The surface this binder covers on its target, a GntR family transcriptional regulator from Pseudomonadota, is a largely hydrophobic patch formed by a helix near the C-terminus and the neighbouring loops and strand, with charged residues at its edges. The binder, a 91-residue minibinder, lays its second and third helices across it.

Target sequence: MKPDTALFAIHDVSDFPIVRFRPETAVTGYAPLWENDMDALLRHGVPFVMLFEAERSDEAHVDRKRRGLWLKHNKMALAAICRGLVSVEADAQERARLQAMAAGAMKAFGIVQEVAATREEADALMVWLLGSGRMARPRAAAE

Starting binder sequence: MDEIERLLERLANAPPDEQFDIFLEFIRRTVDRIYRLEERRERFAEAARRAGGRRRRRLEALVAELEAAIRRLWRIAIRALRFIRELNRQQ

Folding the sequences together gives this model.
């Protein structure tokens, strides 16, 4: 069952179980709205994967700090239903940067993060994550 | 093709609150099947790298068969994901 779209200000849930972060909504001061979205996903209680398809703008320090505190406080609850985060980035240099950040986020918050070069690769990774597959990255079905 | 058609029929006939459980179980089983085939493919590929002549060619043929089966399972899983998203958009 899809979450009620009207409850979400930062994320697009119309393609649930894919929850897409909308970077255009993440202006300075957005963290409280982001928290409301995340709380709604926890209340909904159905497994999902989060997708980042567009380049994220720089995040204000106050929002990063607040989101970090929420993630720390809700680590176990989120791990129960969020199967992971997948970012799509075509540029190899940016993929490497995102992959380096993902290692830190995994250590800090226990959230699996994957980086794909294309949306097709991201779809395969999201299927893998939804299937409760092992952490090893699957071979992509690029054909 | 009967597996994906049976899944789609089950999803279309299920109450909305059961559709996601049915979908997730199908994806879980399919991903597990992919994982098992990938493990077998890697074992045959490793054996092929150590073999020569006719034995190597036979092992490489087995690897190709497994790769084709794996690709088919990925296509089925992706179709299932697309279908559940479309079904949810219509509700």
């Amino acid at each position: 069952m899809k979450p009620d779209t009207a409850l979400f200000a930062i994320h697009d849930v119309s393609d649930f179980p894919i929850v897409r972060f909308r970077p255009e909504t993440a202006v300075t001061g957005y963290a409280p709205l982001w928290e409301n979205d995340m709380d709604a996903l926890l209340r909904h209680g159905v497994p999902f994967v989060m997708l980042f398809e567009a380049e994220r703008s720089d995040e204000a320090h106050v929002d990063r700090k607040r989101r970090g505190l929420w993630l720390k406080h809700n680590k176990m609850a989120l791990a129960a239903i969020c199967r992971g985060l997948v970012s799509v980035e075509a540029d190899a240099q940016e993929r490497a940067r995102l992959q380096a950040m993902a290692a830190g986020a995994m250590k800090a918050f226990g959230i699996v993060q994957e980086v794909a070069a294309t949306r097709e690769e991201a779809d395969a990774l999201m299927v893998w994550l939804l299937g409760s597959g092992r952490m090893a990255r699957p071979r992509a079905a690029a054909e | 093709m009967d597996e994906i058609e049976r899944l789609l029929e089950r999803l279309a006939n299920a109450p909305p609150d059961e559709q996601f459980d049915i979908f997730l179980e199908f994806i879980r089983r399919t991903v597990d099947r992919i994982y098992r085939l990938e493990e077998r493919r890697e074992r045959f590929a490793e054996a092929a790298r150590r073999a020569g002549g006719r034995r190597r060619r036979r092992l490489e043929a087995l690897v190709a068969e497994l790769e084709a089966a794996i690709r088919r399972l990925w296509r089925i899983a992706i179709r299932a994901l697309r279908f559940i998203r479309e079904l949810n958009r219509q509700q």

All structures and outcomes here are computational predictions, and none comes from an assay. Each variant is built on the best design so far, the incumbent, and compared with it.

The first change is R71E, in helix 3, where the binder's Arg71 has no lasting contact with the target. Should it be made, recognition of the target is predicted to continue essentially unaltered. Glu71 finds no partner either, which probably explains why the charge can be reversed. The starting design remains the incumbent.

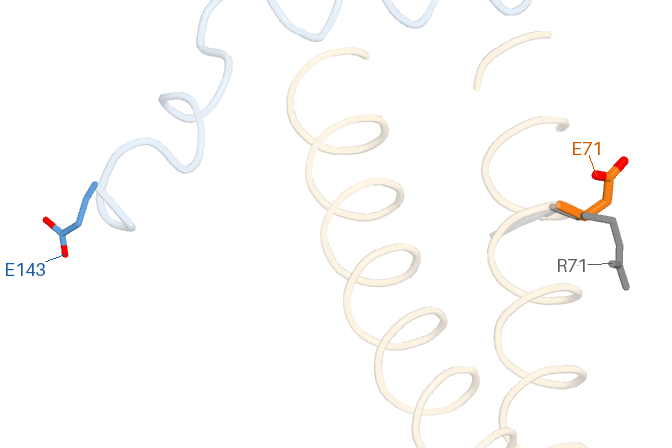
R71E with target Glu143, showing the old side chain in gray, the new one in orange and the target in blue. Dashes in these pictures mark polar contacts in a single prediction; the discussion ignores those that don't recur across predictions.

The next variant pairs E67H with L81A in helix 3. The binder's Glu67 makes no persistent contact, while Leu81 rests against target Ile18 and Val127. Predicted affinity falls far below the incumbent's. The variant cannot be placed on the target with confidence. Losing leucine's hydrophobic bulk is the likelier cause, although neither change is tested alone.

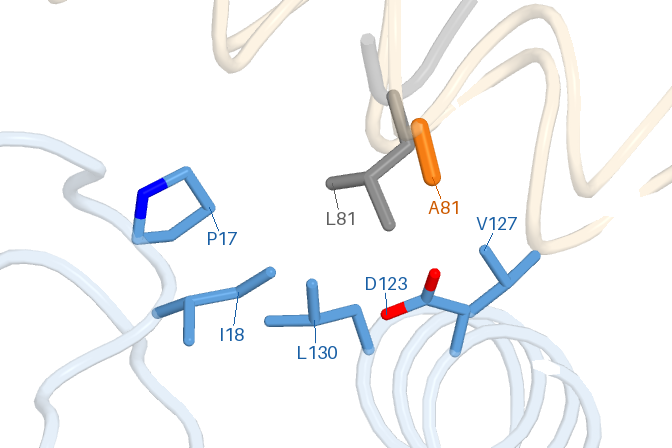
L81A with target Pro17, Ile18, Asp123, Val127 and Leu130.

W74L replaces a helix 3 tryptophan that touches target Ala124, Val127, Trp128, Pro138 and Ala141. Were the binder to take it on, the expected result would be about the same binding. Leucine keeps only the two alanines, while elsewhere binder Phe23 reaches target Leu130 and binder Arg82 pairs with target Asp123. Such gains may offset the losses. The change is not kept.

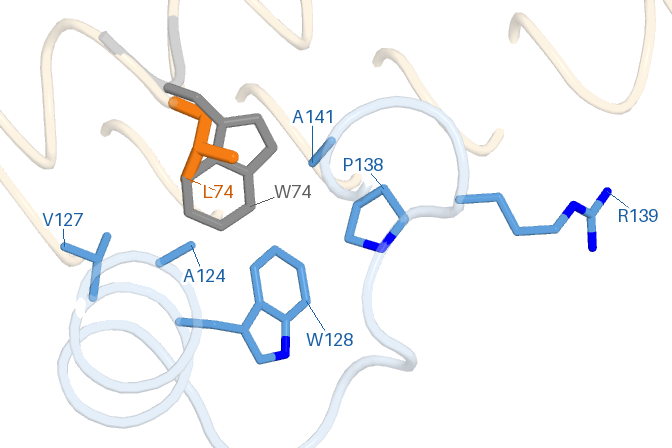
W74L with target Ala124, Val127, Trp128, Pro138 and Ala141.

F20M alters helix 2, where the binder's Phe20 sits against target Phe16, Pro17 and Val46. There is reason to expect that it makes binding much stronger. Met20 touches the same loop residues, and binder Phe23 now meets target Leu130. A flexible, unbranched side chain may fit here more comfortably than a rigid ring, letting the helix settle. This variant becomes the incumbent.

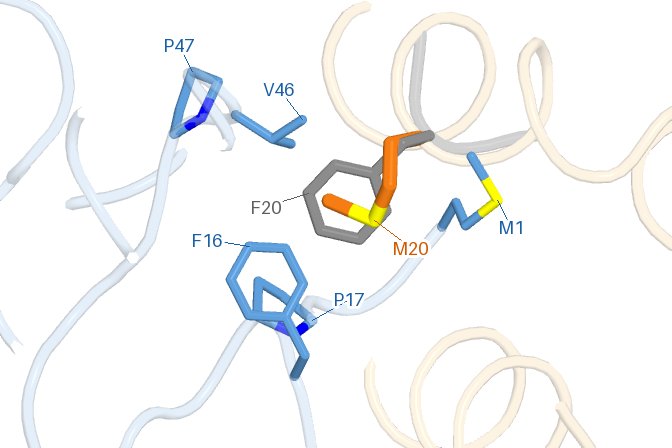
F20M with target Met1, Phe16, Pro17, Val46 and Pro47.

R89E reverses a charge in helix 3, where the binder's Arg89 touches target Ser14 and forms a salt bridge with target Asp15. Should it be made, recognition is predicted to deteriorate sharply. Glu89 puts a negative charge beside that aspartate, so attraction probably turns into repulsion. Binder Phe23 and Leu24 also lose hold of target Leu130. Arg89 stays.

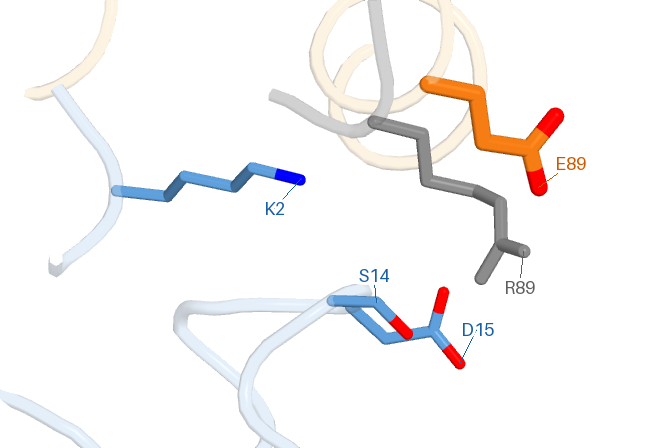
R89E with target Lys2, Ser14 and Asp15.

Another variant combines Y35K with R89E. The binder's Tyr35, in helix 2, lies against target Met135, and Arg89 engages target Ser14 and Asp15. Computed affinity is greatly decreased relative to the incumbent. Lys35 touches target Trp128 and Met135, while Glu89 again faces a like charge. The reversal could account for the whole loss, so little can be concluded about the lysine.

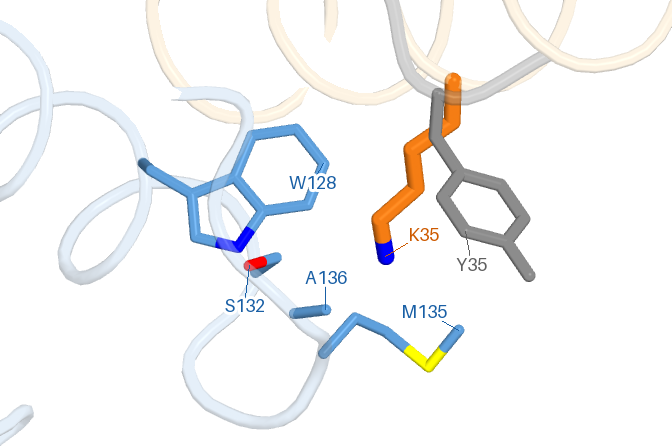
Y35K with target Trp128, Ser132, Met135 and Ala136.

D17E lengthens a helix 2 aspartate that only grazes target Met1. Were the binder to adopt it, modelled binding would hardly differ. Glu17 brushes the same residue just as lightly, and a change that preserves charge at the rim presumably has little to act on. The incumbent stands.

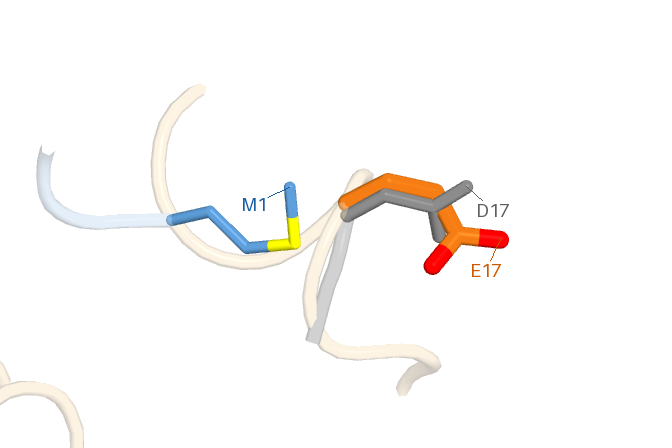
D17E with target Met1.

M20F and I27L come together in helix 2. The binder's Met20 contacts target Phe16, Pro17 and Val46, and Ile27 contacts target Leu130. The affinity prediction is a steep decline from the incumbent. Both new residues keep those partners, and Phe20 adds target Met1, but binder Phe23 loses target Leu130. Undoing the earlier gain at position 20 seems explanation enough, leaving the effect of I27L unknown.

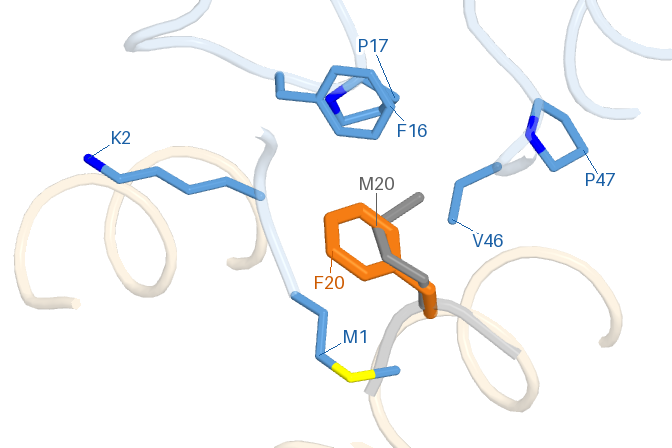
M20F with target Met1, Phe16, Pro17, Val46 and Pro47.

P16V and N88Q lie near the target's N-terminus. The binder's Pro16, in helix 2, skims target Met1, while Asn88, in helix 3, touches target Lys2 and makes backbone hydrogen bonds with it and with target Phe16. There is reason to expect that the pair makes binding much weaker. Both new residues press on target Met1, and Gln88 bonds to the backbone of target Met1 and Lys2, but no longer to that of Phe16. Losing that bond, or proline's rigidity, may matter, but the two changes cannot be separated.

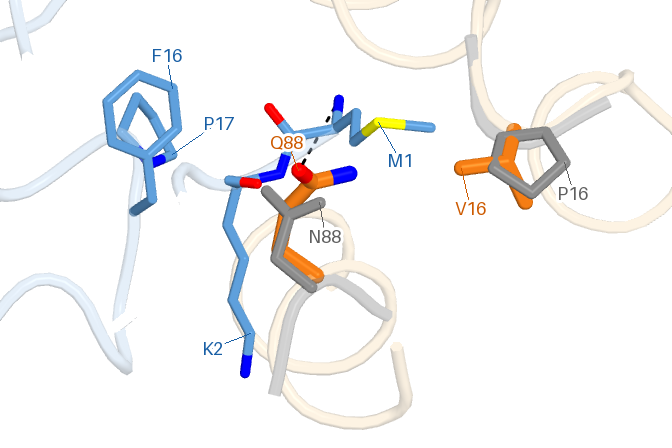
N88Q and P16V with target Met1, Lys2, Phe16 and Pro17.

R28T is tried alongside R89E. The binder's Arg28, in helix 2, scarcely reaches target Gly131, whereas Arg89 holds its salt bridge to target Asp15. Should both changes be made, recognition is expected to deteriorate. Thr28 has only glancing contact with target Leu130 and Gly131, and Glu89 again sits near the aspartate. Repulsion is the likely cause, though the contacts do not explain why the loss is milder than with R89E alone.

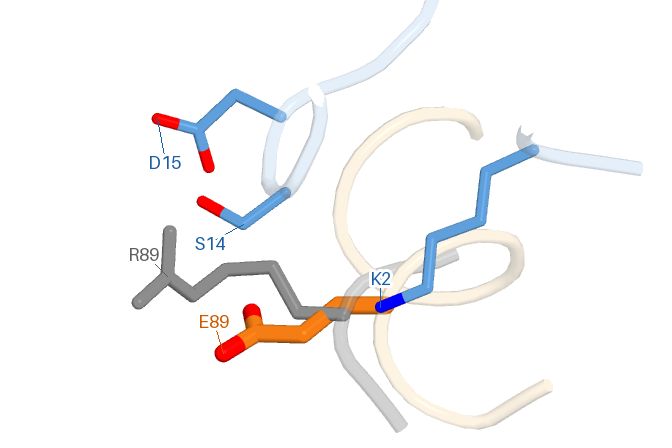
R89E with target Lys2, Ser14 and Asp15.

V31S puts a small polar residue in helix 2, where the binder's Val31 nestles against target Val127, Trp128 and Gly131. Predicted affinity is decreased relative to the incumbent. Serine retains only the glycine contact. This stretch of target helix probably needs nonpolar cover, and a new salt bridge from binder Asp32 to target Arg134 apparently cannot compensate.

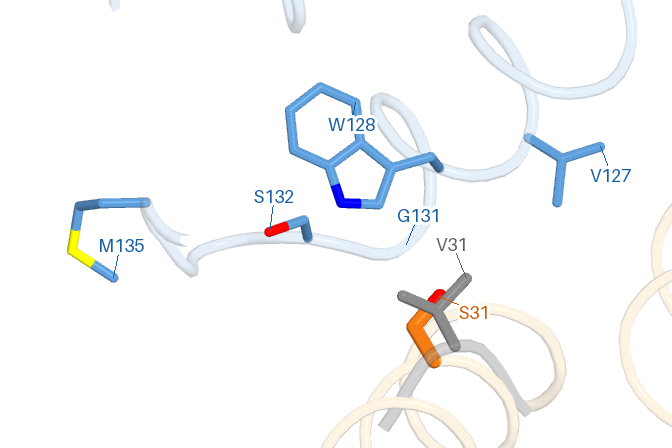
V31S with target Val127, Trp128, Gly131, Ser132 and Met135.

A77Y introduces a ring in helix 3, where the binder's Ala77 lightly touches target Val127. Were the binder to take it on, the predicted result would be a large loss of binding. No reliable bound arrangement emerges. Tyrosine probably cannot fit between the helices, a reminder that light contact need not mean spare room.

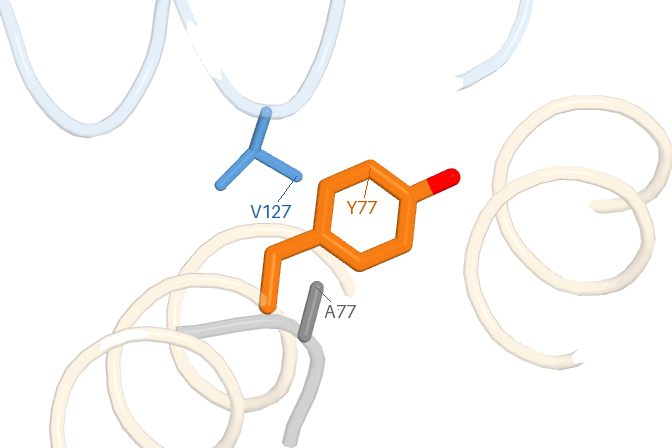
A77Y with target Val127.

M20V places a shorter, branched side chain where the binder's methionine meets target Phe16, Pro17 and Val46. The computed affinity shows a decline from the incumbent. Val20 touches target Met1, Phe16 and Pro17 but misses Val46, and binder Leu24 comes off target Pro47. Set beside phenylalanine, this suggests that the site favors reach combined with flexibility.

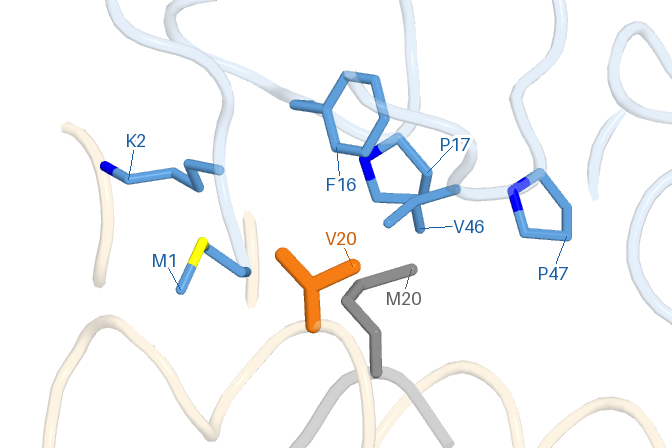
M20V with target Met1, Phe16, Pro17, Val46 and Pro47.

R28Y returns to the binder arginine that just brushes target Gly131. There is reason to expect that it makes binding neither appreciably stronger nor weaker. Tyr28 lies against target Leu130, Gly131 and Arg134, but binder Leu24 loses target Leu130 and binder Trp74 loses target Pro138. The gains and losses may cancel, and the incumbent still carries F20M alone.

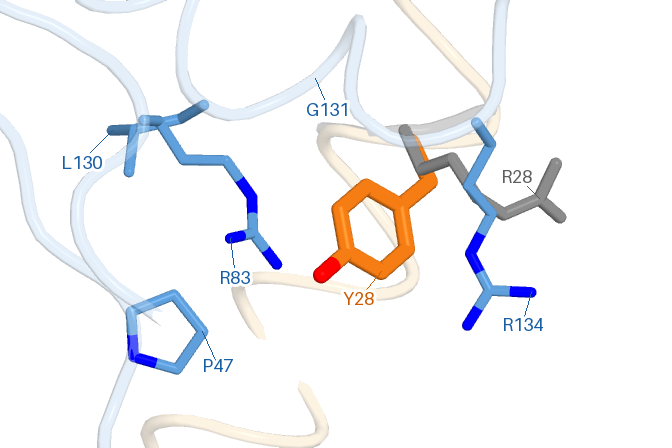
R28Y with target Pro47, Arg83, Leu130, Gly131 and Arg134.

W74F and N88S shrink two helix 3 residues. The binder's Trp74 touches target Ala124, Val127, Trp128, Pro138 and Ala141, and Asn88 hydrogen-bonds with target Lys2 and Phe16. Should both be made, recognition is predicted to improve. Phe74 keeps every partner but the proline, and Ser88 preserves the hydrogen bonds. Binder Ile34 gains target Trp128, and binder Arg82 bridges to target Asp123, though some packing is lost elsewhere. Smaller side chains may seat the helices better, but neither change can be credited alone. This variant becomes the incumbent.

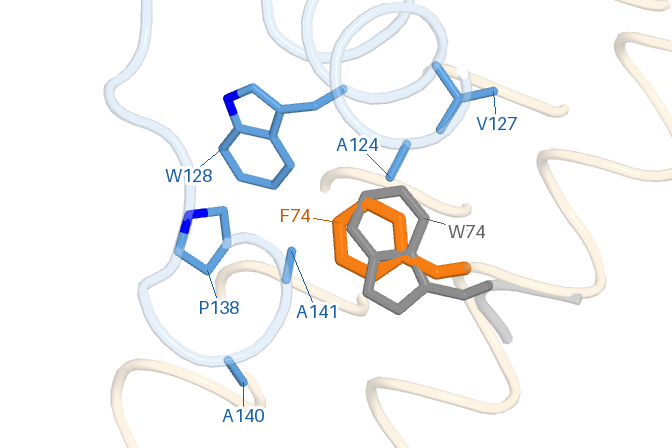
W74F with target Ala124, Val127, Trp128, Pro138 and Ala141.

P16N and A77V are then made together. The binder's Pro16 barely reaches target Met1, and Ala77 now sits against target Val127. Modelled affinity drops far below the incumbent's, and the variant has no dependable placement on the target. Crowding at position 77 would agree with the tyrosine result, but the other variant that replaces Pro16 also fares badly, so either change could be responsible.

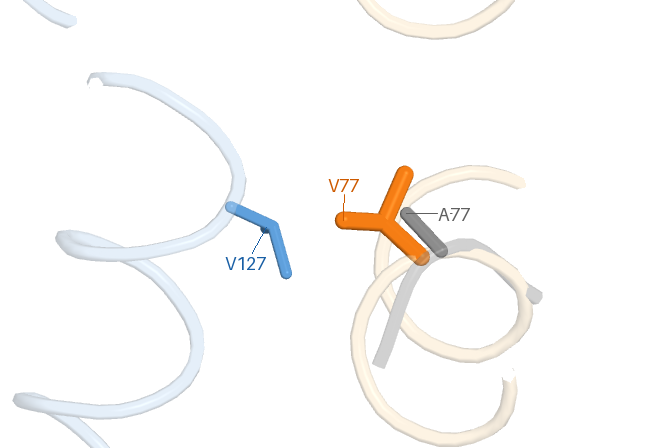
A77V, laid onto the earlier design's pose, with target Val127.

The best design overall carries F20M, W74F and N88S. It is predicted to bind far better than the starting design, and its interface is modelled with confidence.

Final binder sequence: MDEIERLLERLANAPPDEQMDIFLEFIRRTVDRIYRLEERRERFAEAARRAGGRRRRRLEALVAELEAAIRRLFRIAIRALRFIRELSRQQ

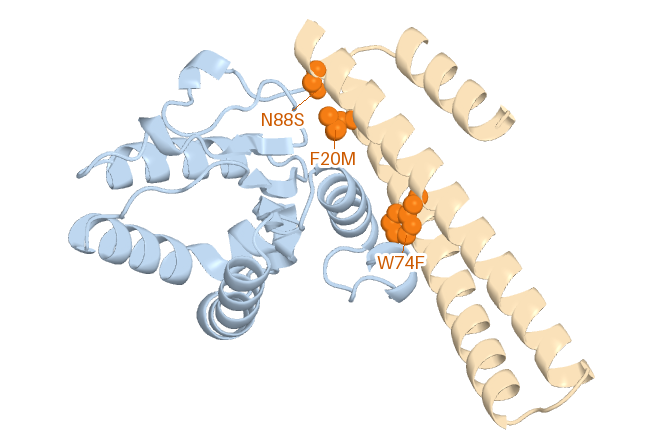
The whole final complex, with the target in pale blue, the binder in pale orange and the side chains that differ from the start as orange spheres.

The predictions favor a binder with a closely fitted hydrophobic face. At binder position 20, against target Phe16, Pro17 and Val46, methionine does better than phenylalanine or valine. Binder Phe23 and Ile27 cover target Leu130, position 31 prefers valine to serine beside target Trp128, and Leu81 is probably worth keeping against target Ile18 and Val127. Binder position 74 accepts several hydrophobic side chains, with phenylalanine in the best design, while position 77 appears to need something as small as alanine.

At the edges, the predictions favor a positive charge at binder position 89, which joins Arg85 in pairing with target Asp15, and a short polar residue at 88 that can bond to the backbone of target Phe16. The best design also pairs binder Arg82 with target Asp123, and binder Glu38 and Glu42 with target Arg139, though these are not tested directly. The single changes tried at binder positions 17, 28 and 71 make little difference. The predictions argue against an acid at 89, added bulk at 77 and stripping nonpolar side chains from the centre of the interface, and, less certainly, against replacing the binder's Pro16.